The target was a mechanosensitive ion channel MscS C-terminal domain-containing protein from Flavobacteriaceae.

Target sequence: MIVIPNAIINKEKVTNYDLDEKKICQWIEIGISYDSDIDLAKHIMREECEAHPTILDNRSYKDINNGVPLVLVRVINLGDSSVTIRAWAWALNYTSAFVMKCELNESIKKRFDKEGIEIPFPHRTLVFKKNQLNQLTKGDMSI

Starting minibinder sequence: SEEELKRLAKKVMKDVRELVRQGVKNIEVYEHEDGSGRKFVIIVFEFEDSKEYHIMSKKLYKFVEKEVEKIVEEVKNQ

Structure prediction before any mutation:
């Protein structure tokens, strides 16, 4: 008998072979352009994660008393073309965590588009190197 | 136990082959780590209108890894 949480009933099937159904910390990772407002990006990611109906408050009593937020968001890497931001979003089990990740990726992407935060790597195949971009744009500018 | 992992590995491969016969369009394998450092694997089977998520421990995936990787490549090349 397969138990399917309500959040995934509609279009997705999950088969779990050998994992104990335990709470899990789902990493939500998104890269943004260096020109983007990092504080705004972190704020949006935190808001979307904390508002998600599946989010689990996994803070200890000590963490709550010390003011630790429900969802931690940090810049974890400064790469060649992007700043990587990670949110730690807890869920009750692997299935809920994965579905939540998919939903958060979509909702965060929509908010980033609305607020002007650029996600460069998947969308910017034309900007691999500056000299390559300059070669392409010189042709256009001559018109 | 190793006996149980071998049994589960046979079940995984039976399921994978059945999903391929059903006309899976794409197969992606994700290795994941939770906040406590426990590693697990998610295999996503994409069909035209639906997805199936198959999750397992990394220990179990090791028993099927080479065969799954071969199938993933075969589906990619069709």
């Amino acid at each position: 008998m397969i138990v399917i949480p309500n959040a995934i009933i509609n279009k997705e099937k999950v088969t779990n072979y050998d994992l104990d159904e335990k709470k899990i910390c789902q990493w939500i990772e998104i890269g943004i352009s260096y020109d983007s407002d990092i504080d705004l990006a972190k704020h949006i990611m935190r808001e979307e994660c904390e508002a998600h109906p599946t989010i689990l408050d996994n803070r200890s009593y000590k963490d709550i008393n010390n003011g630790v937020p429900l969802v931690l968001v940090r810049v974890i890497n400064l790469g060649d073309s992007s700043v990587t931001i990670r949110a730690w979003a807890w869920a009750l089990n692997y299935t809920s965590a994965f579905v939540m990740k998919c939903e958060l990726n979509e909702s965060i992407k929509k908010r980033f588009d609305k607020e002007g935060i650029e996600i460069p790597f998947p969308h910017r195949t034309l900007v691999f190197k500056k000299n390559q971009l300059n070669q392409l744009t010189k042709g256009d500018m001559s018109i | 136990s190793e006996e149980e992992l071998k049994r589960l590995a046979k079940k995984v491969m039976k399921d994978v082959r059945e999903l391929v016969r059903q006309g899976v369009k794409n197969i992606e394998v994700y290795e994941h780590e939770d906040g406590s450092g426990r590693k697990f694997v998610i295999i996503v089977f994409e069909f035209e209108d639906s997805k199936e998520y198959h999750i397992m421990s990394k220990k179990l995936y090791k028993f099927v890894e080479k065969e799954v990787e071969k199938i993933v490549e075969e589906v990619k090349n069709q």

All structures and binding outcomes here were computed predictions, and none was measured in an experiment.

## Design 1: F40→Y

The change F40→Y, in the binder's second strand, ranked about level with the starting design. Tyrosine kept the phenylalanine's contacts with target L19, I24 and Y94 and added a hydrogen bond to target Q26. Binder H32 lost its own bond to that glutamine, so one interaction may simply have replaced another. The change was not kept.

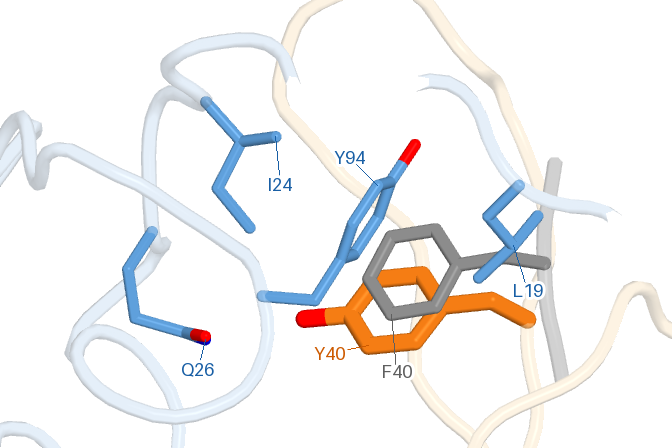
F40→Y beside target L19, I24, Q26 and Y94, with the old side chain in gray, the new one in orange and target residues in blue. Here and below, any dashes link polar atoms that lie close in one sampled model; some don't hold up in repeat predictions, and the text doesn't count them.

## Design 2: S50→Q and L60→Y

Combining S50→Q in the third strand with L60→Y in the second helix gave a poorer predicted binder than the start. Binder S50 had only grazed target K11, whereas L60 had rested against target Y17 and D18. The variant could not be placed reliably on the target, leaving no new contacts to interpret. The larger tyrosine may have crowded the target loop, but either change could have been responsible.

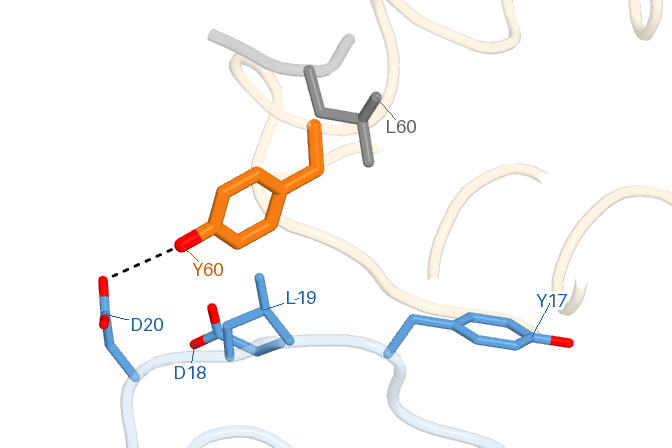
L60→Y with target Y17, D18, L19 and D20.

## Design 3: L5→F

L5→F, in the first helix, was predicted to be harmless but no improvement. Leucine and phenylalanine both just brushed target D18. Although binder H32 gained a hydrogen bond to target K101, position 5 seemed too peripheral for a larger hydrophobic group to matter.

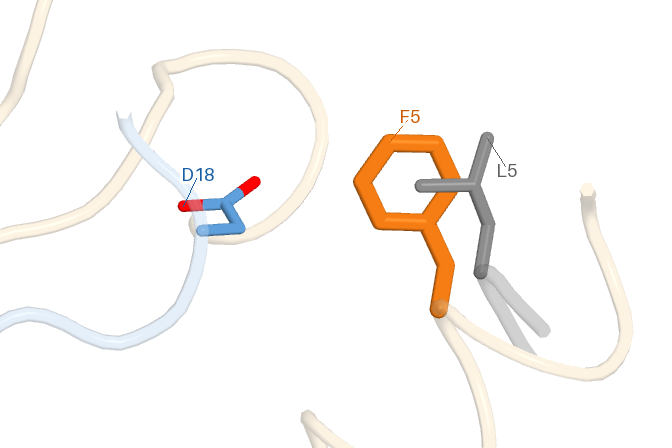
L5→F with target D18.

## Design 4: H32→G

With H32→G in the first strand, the ranking hardly moved. Removing the side chain cost the hydrogen bond to target Q26, and glycine made no lasting contact. Elsewhere, binder D34 gained a hydrogen bond to target Y94, while binder I55 lost its packing against target N16 and L19. The histidine appeared dispensable in this setting, but removing it brought no advantage.

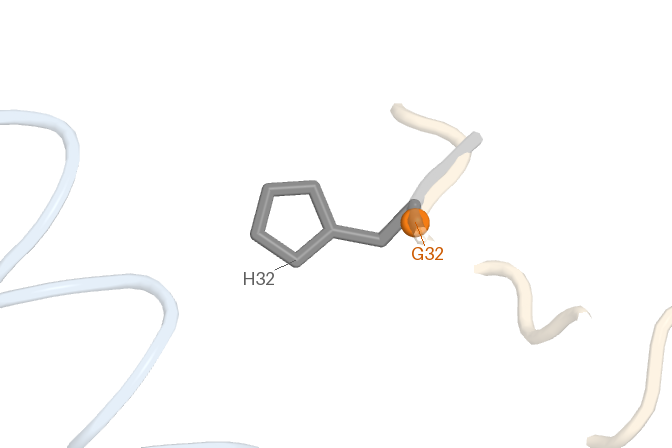
H32→G, with the old binder laid onto the new pose and no target residue near enough to draw.

## Design 5: K11→L

The binder change K11→L, in the first helix, performed much like the start in silico. Both side chains lay against target Y17, suggesting that the ring could use either lysine's hydrocarbon stem or a leucine and did not need the charge. The starting sequence remained the best design so far.

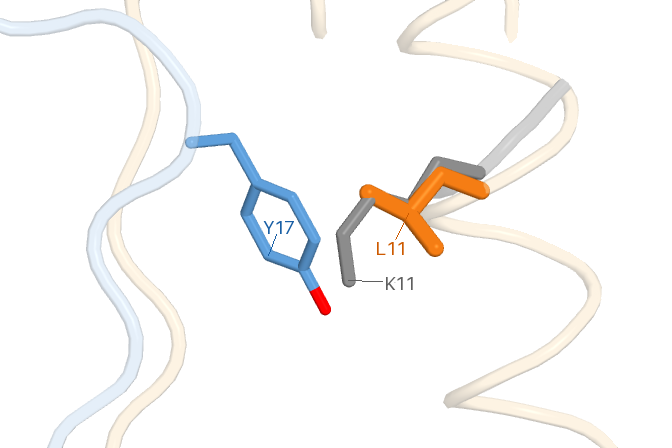
Binder K11→L next to target Y17.

## Design 6: S57→K

S57→K, in the loop after the third strand, ranked far lower than the start. Serine had formed hydrogen bonds to target D18 through both its backbone and its hydroxyl. With lysine, no dependable model of the complex emerged. A positive charge beside an aspartate can look attractive, but the long side chain probably could not reproduce serine's close fit.

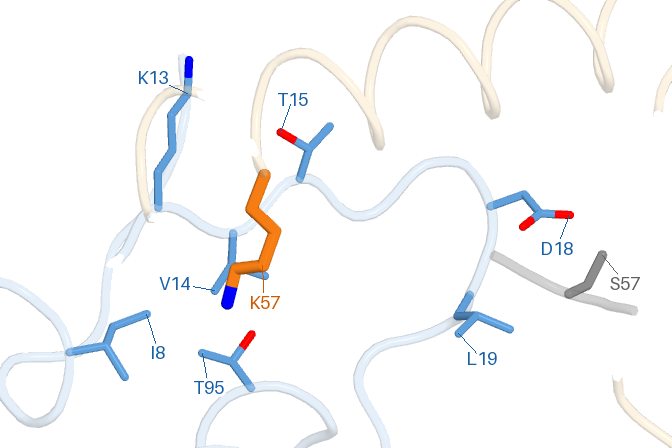
S57→K laid onto the earlier design's pose, with target residues including V14, T15, D18 and L19.

## Design 7: D34→A

D34→A, in the first strand, outperformed the start by a wide margin in silico. Aspartate had sat against target I24, an awkward neighbour for a charged group that prefers water. Alanine kept that contact, also packed against target Q26, and used its backbone to form hydrogen bonds with Q26 and the backbone of target W27. Binder H32, S36 and R38 gained packing against target F98, W27 and I24, respectively.

A small nonpolar side chain likely let this edge of the binder approach closely enough to pair with the target strand, without the cost of burying a charge. This became the best design so far, and A34 was carried forward.

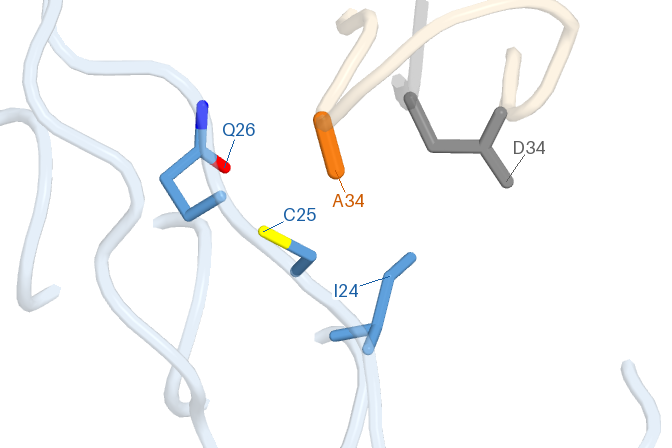
D34→A near target I24, C25 and Q26, with the old binder laid onto the new pose.

## Design 8: S57→H

Added to design 7, S57→H was predicted to be very harmful. Histidine preserved serine's hydrogen bonds to target D18, added one to that residue's backbone, and packed against target D18 and L19. Across the interface, binder G35 gained a backbone bond to target C25, but binder A34 lost its packing on target Q26, and both A34 and S36 lost their contacts with target W27. Accommodating the ring may have shifted the binder, so that richer local contacts came at a cost elsewhere.

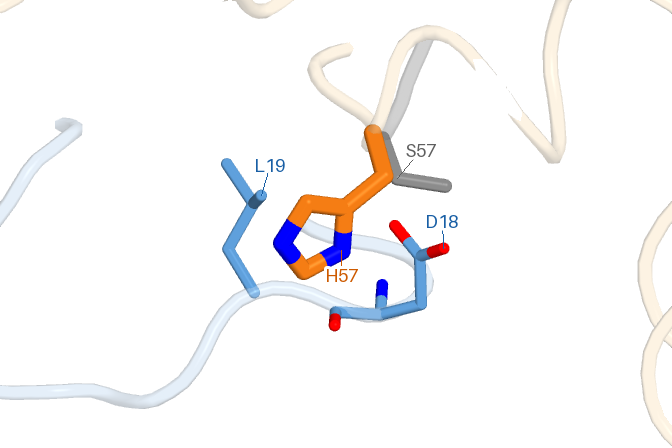
S57→H beside target D18 and L19.

## Design 9: H32→N and E48→P

H32→N in the first strand and E48→P in a loop together ranked higher than design 7. Histidine had formed a hydrogen bond to target Q26 and leaned on target F98 and K101. Asparagine, whose amide can both donate and accept hydrogen bonds, bonded to Q26 and K101 while still touching F98. New backbone bonds joined binder G35 to target C25 and binder K51 to target K11, although binder A34 and S36 let go of target W27.

Position 48 had no persistent target contact before or after, but proline may have stiffened the loop leading into the third strand. Neither change was tested alone, so the credit could not be divided. Both were kept in the new best design so far.

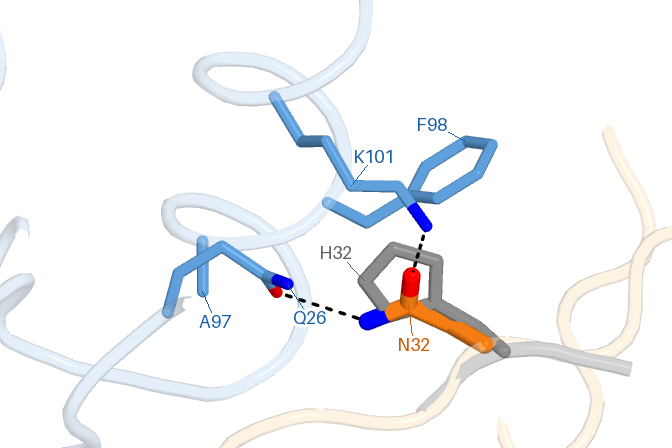
H32→N among target Q26, A97, F98 and K101.

## Design 10: Y53→W

Y53→W, in the third strand, was about as good a predicted binder as design 9. Tryptophan retained the backbone bonds to target K13 and T15 and the packing on target E12, V14 and V99. It traded contact with target T95 for I8 and F98 and added a hydrogen bond to E12. The site apparently accepted either aromatic ring without rewarding the larger one, and tyrosine stayed.

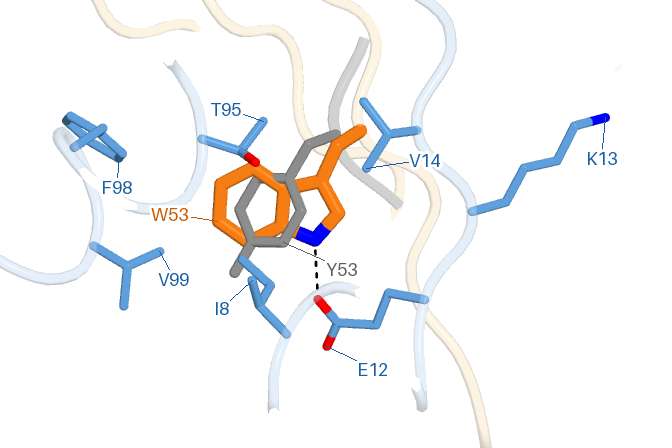
Y53→W with target residues including I8, E12, V14, T95, F98 and V99.

## Design 11: F40→R, S57→N and L60→K

The triple change F40→R, S57→N and L60→K greatly underperformed design 9 in silico. Binder R40 and K60 both formed salt bridges with target D18, and N57 maintained the hydrogen bonds to it. However, binder positions 40 and 55 no longer packed against target L19, and position 60 exchanged its packing on target Y17 and D18 for polar contacts. The salt bridges may have been poor compensation for lost hydrophobic contact. Replacing S57 had already hurt twice, so that change could also have contributed.

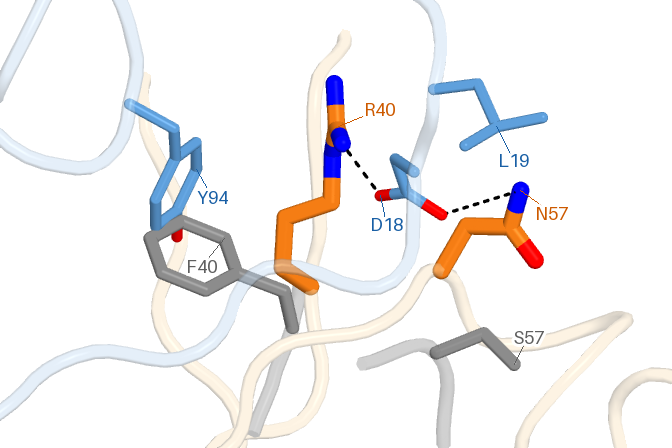
F40→R and S57→N with target D18, L19 and Y94.

## Design 12: R38→V, F40→A and L60→F

R38→V and F40→A in the second strand, along with L60→F in the second helix, ranked lower than design 9. Valine removed a positive charge from beside target K22, but also gave up arginine's packing there and its hydrogen bond to the backbone of target K23. Alanine at 40 no longer reached target L19, and phenylalanine at 60 touched target D18 but not Y17. New hydrogen bonds to target Y94 seemingly did not offset the thinner packing, though no single change could be blamed.

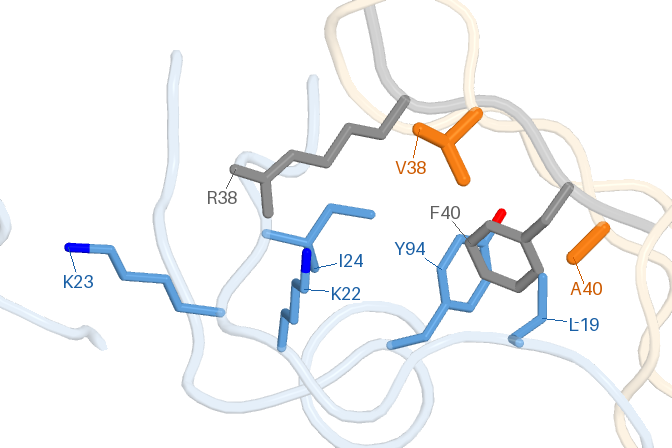
R38→V and F40→A near target L19, K22, K23, I24 and Y94.

## Design 13: G35→L

G35→L, in the first strand, produced a poorer predicted binder than design 9. Leucine kept glycine's backbone bond to target C25 and added side-chain contact with it. Binder E33 gained contact with target W27, while binder R38 came away from target I24. These modest shifts did not clearly explain the decline.

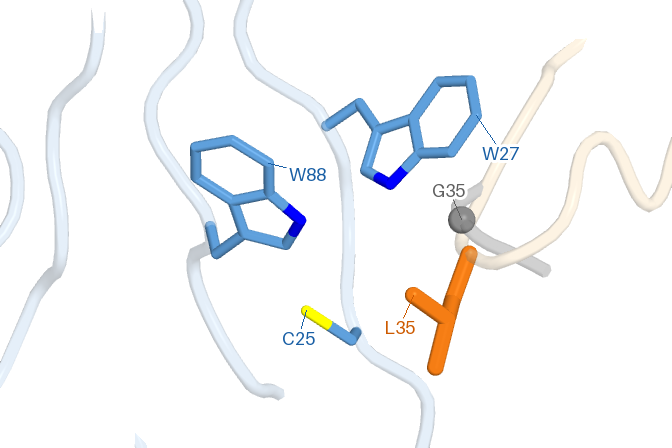
G35→L with target C25, W27 and W88.

## Design 14: G35→E and F40→Y

Together, G35→E and F40→Y were predicted to be harmful, and design 9 remained the best design so far. Like leucine before it, glutamate lay against target C25 and retained the backbone bond. Tyrosine kept the packing on target L19 and Y94, adding contact with target I24 and a hydrogen bond to Q26. The added contacts did not account for the loss. Position 35 was the likelier cause, since F40→Y had been neutral alone, although in a different background.

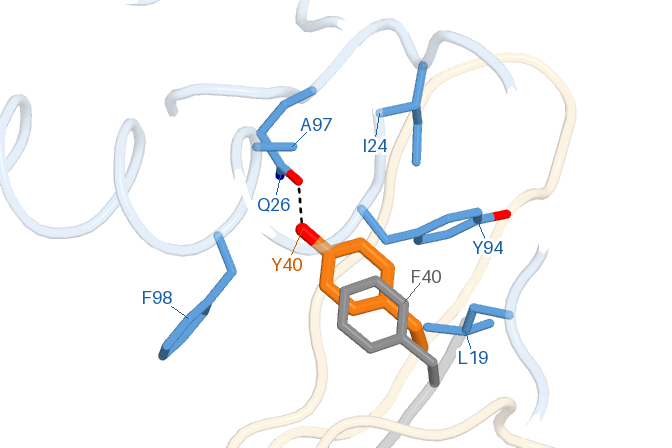
F40→Y among target L19, I24, Q26, Y94, A97 and F98.

## Design 15: G35→E, S36→E and F40→Y

The combination of G35→E, S36→E and F40→Y outperformed design 9 in silico. Binder S36, in the loop after the first strand, had only skimmed target W27, whereas E35 and E36 now both lay against it. The backbone bond from binder position 35 to target C25 gave way to one from binder A34 to target W27. Binder Y40 packed on target L19 and Y94 and formed a hydrogen bond to the latter's backbone.

Only S36→E separated this design from design 14, so it made the difference in this background. Glutamate's methylene groups can rest on an indole ring while its charge stays in water, which may have settled the loop around target W27. All three changes were carried forward in the new best design so far.

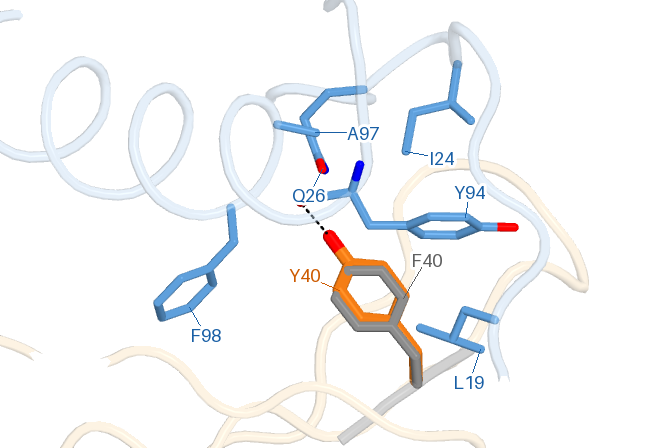
F40→Y with target L19, I24, Q26, Y94, A97 and F98.

## Design 16: Y53→A and I55→H

Y53→A with I55→H, both in the third strand, ranked far below design 15. Binder Y53 had packed against target E12, T95 and V99, and I55 against target N16 and L19, while their backbones paired with target K13, T15 and Y17. The variant's position on the target was too uncertain to read contacts from. Backbone pairing probably needed the support of large hydrophobic side chains, though the effects of removing the ring and adding a polar histidine could not be separated.

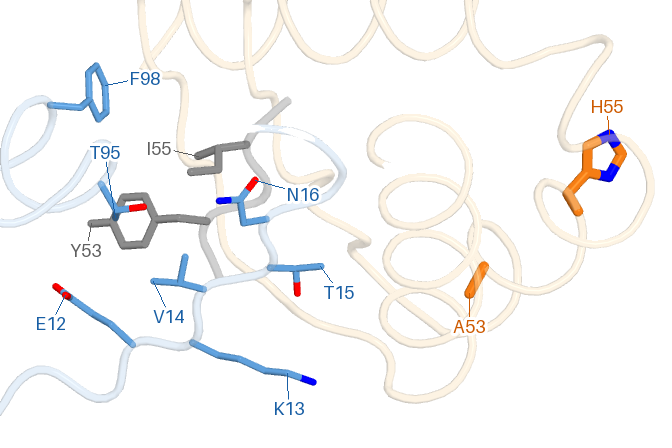
Y53→A and I55→H laid onto the earlier design's pose, with target E12 to N16, T95 and F98.

## Design 17: K62→E

The charge reversal K62→E, in the second helix, underperformed design 15 in silico. Neither residue made sustained contact with the target. Elsewhere, binder E35 gained hydrogen bonds to target W27 and W88, while binder N32 lost its bond to target Q26 and both Y30 and N32 came off target F98. Any effect was presumably indirect, and the contacts did not reveal its route.

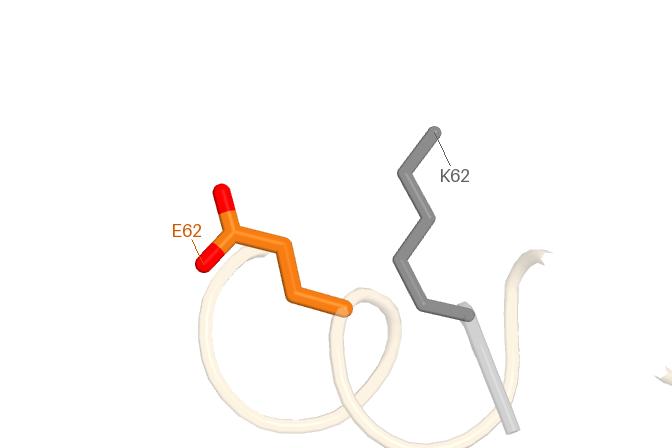
K62→E, with no target residue close enough to show.

## Design 18: E52→Y

E52→Y, in the third strand, was predicted to be harmful relative to design 15. Both residues rested against target K13. Binder D15 and Y53 lost packing on target Y17 and T95, respectively, while gains included a salt bridge from binder R38 to target D20. Glutamate's negative charge may have suited the neighbouring lysine better, although no salt bridge between them was modelled.

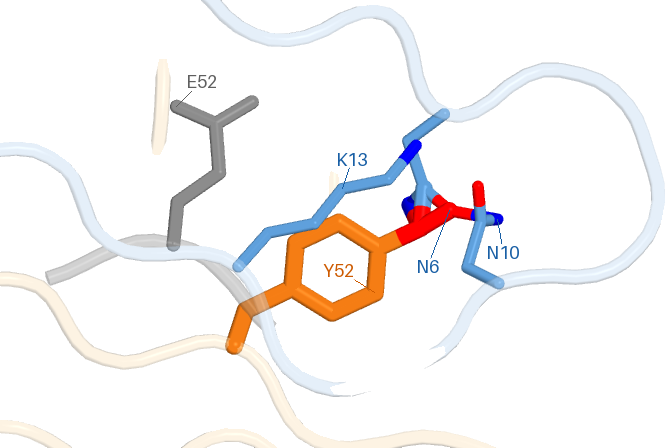
E52→Y near target N6, N10 and K13.

## The final design and what the predictions favored

Design 15 was the best overall. It carried H32→N, D34→A, G35→E, S36→E, F40→Y and E48→P, ranked far higher than the start, and had a confidently predicted interface.

Final sequence: SEEELKRLAKKVMKDVRELVRQGVKNIEVYENEAEEGRKYVIIVFEFPDSKEYHIMSKKLYKFVEKEVEKIVEEVKNQ

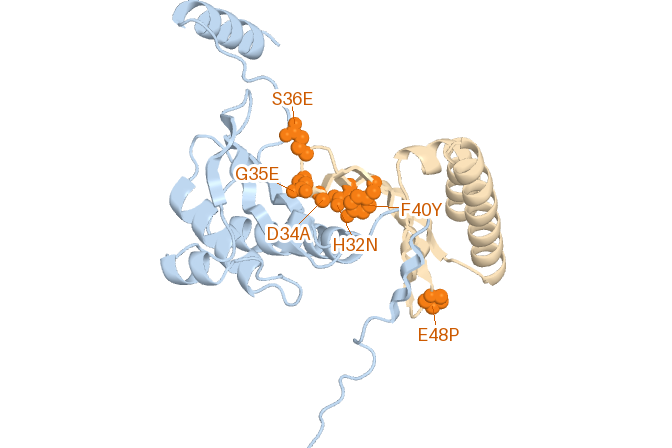
The whole final complex, with the target in pale blue, the binder in pale orange and side chains that differ from the start as orange spheres.

The predictions favored a binder that paired its backbone with two target strands. Binder K51, Y53 and I55 ran along target K11 to Y17, supported by an aromatic side chain at 53 and a hydrophobic one at 55, with glutamate preferred to tyrosine at 52. Binder K11, V12, D15, H54, M56 and L60 surrounded target Y17, and the small serine at 57 held target D18.

Along target I24 to W27, the clearest gain came from alanine in place of aspartate at binder position 34. Glutamate at 36 helped when accompanied by E35 and Y40, and asparagine at 32, bridging target Q26 and K101, was favored together with proline at 48. An aromatic ring at binder position 40 covered target L19 and Y94.

The predictions argued against larger residues at binder position 57, replacing G35 without the accompanying E36, and reversing the charge at 62. They also disfavored the combinations that replaced L60 or stripped hydrophobic bulk from positions 40, 53 and 55, even where new salt bridges or hydrogen bonds appeared in return.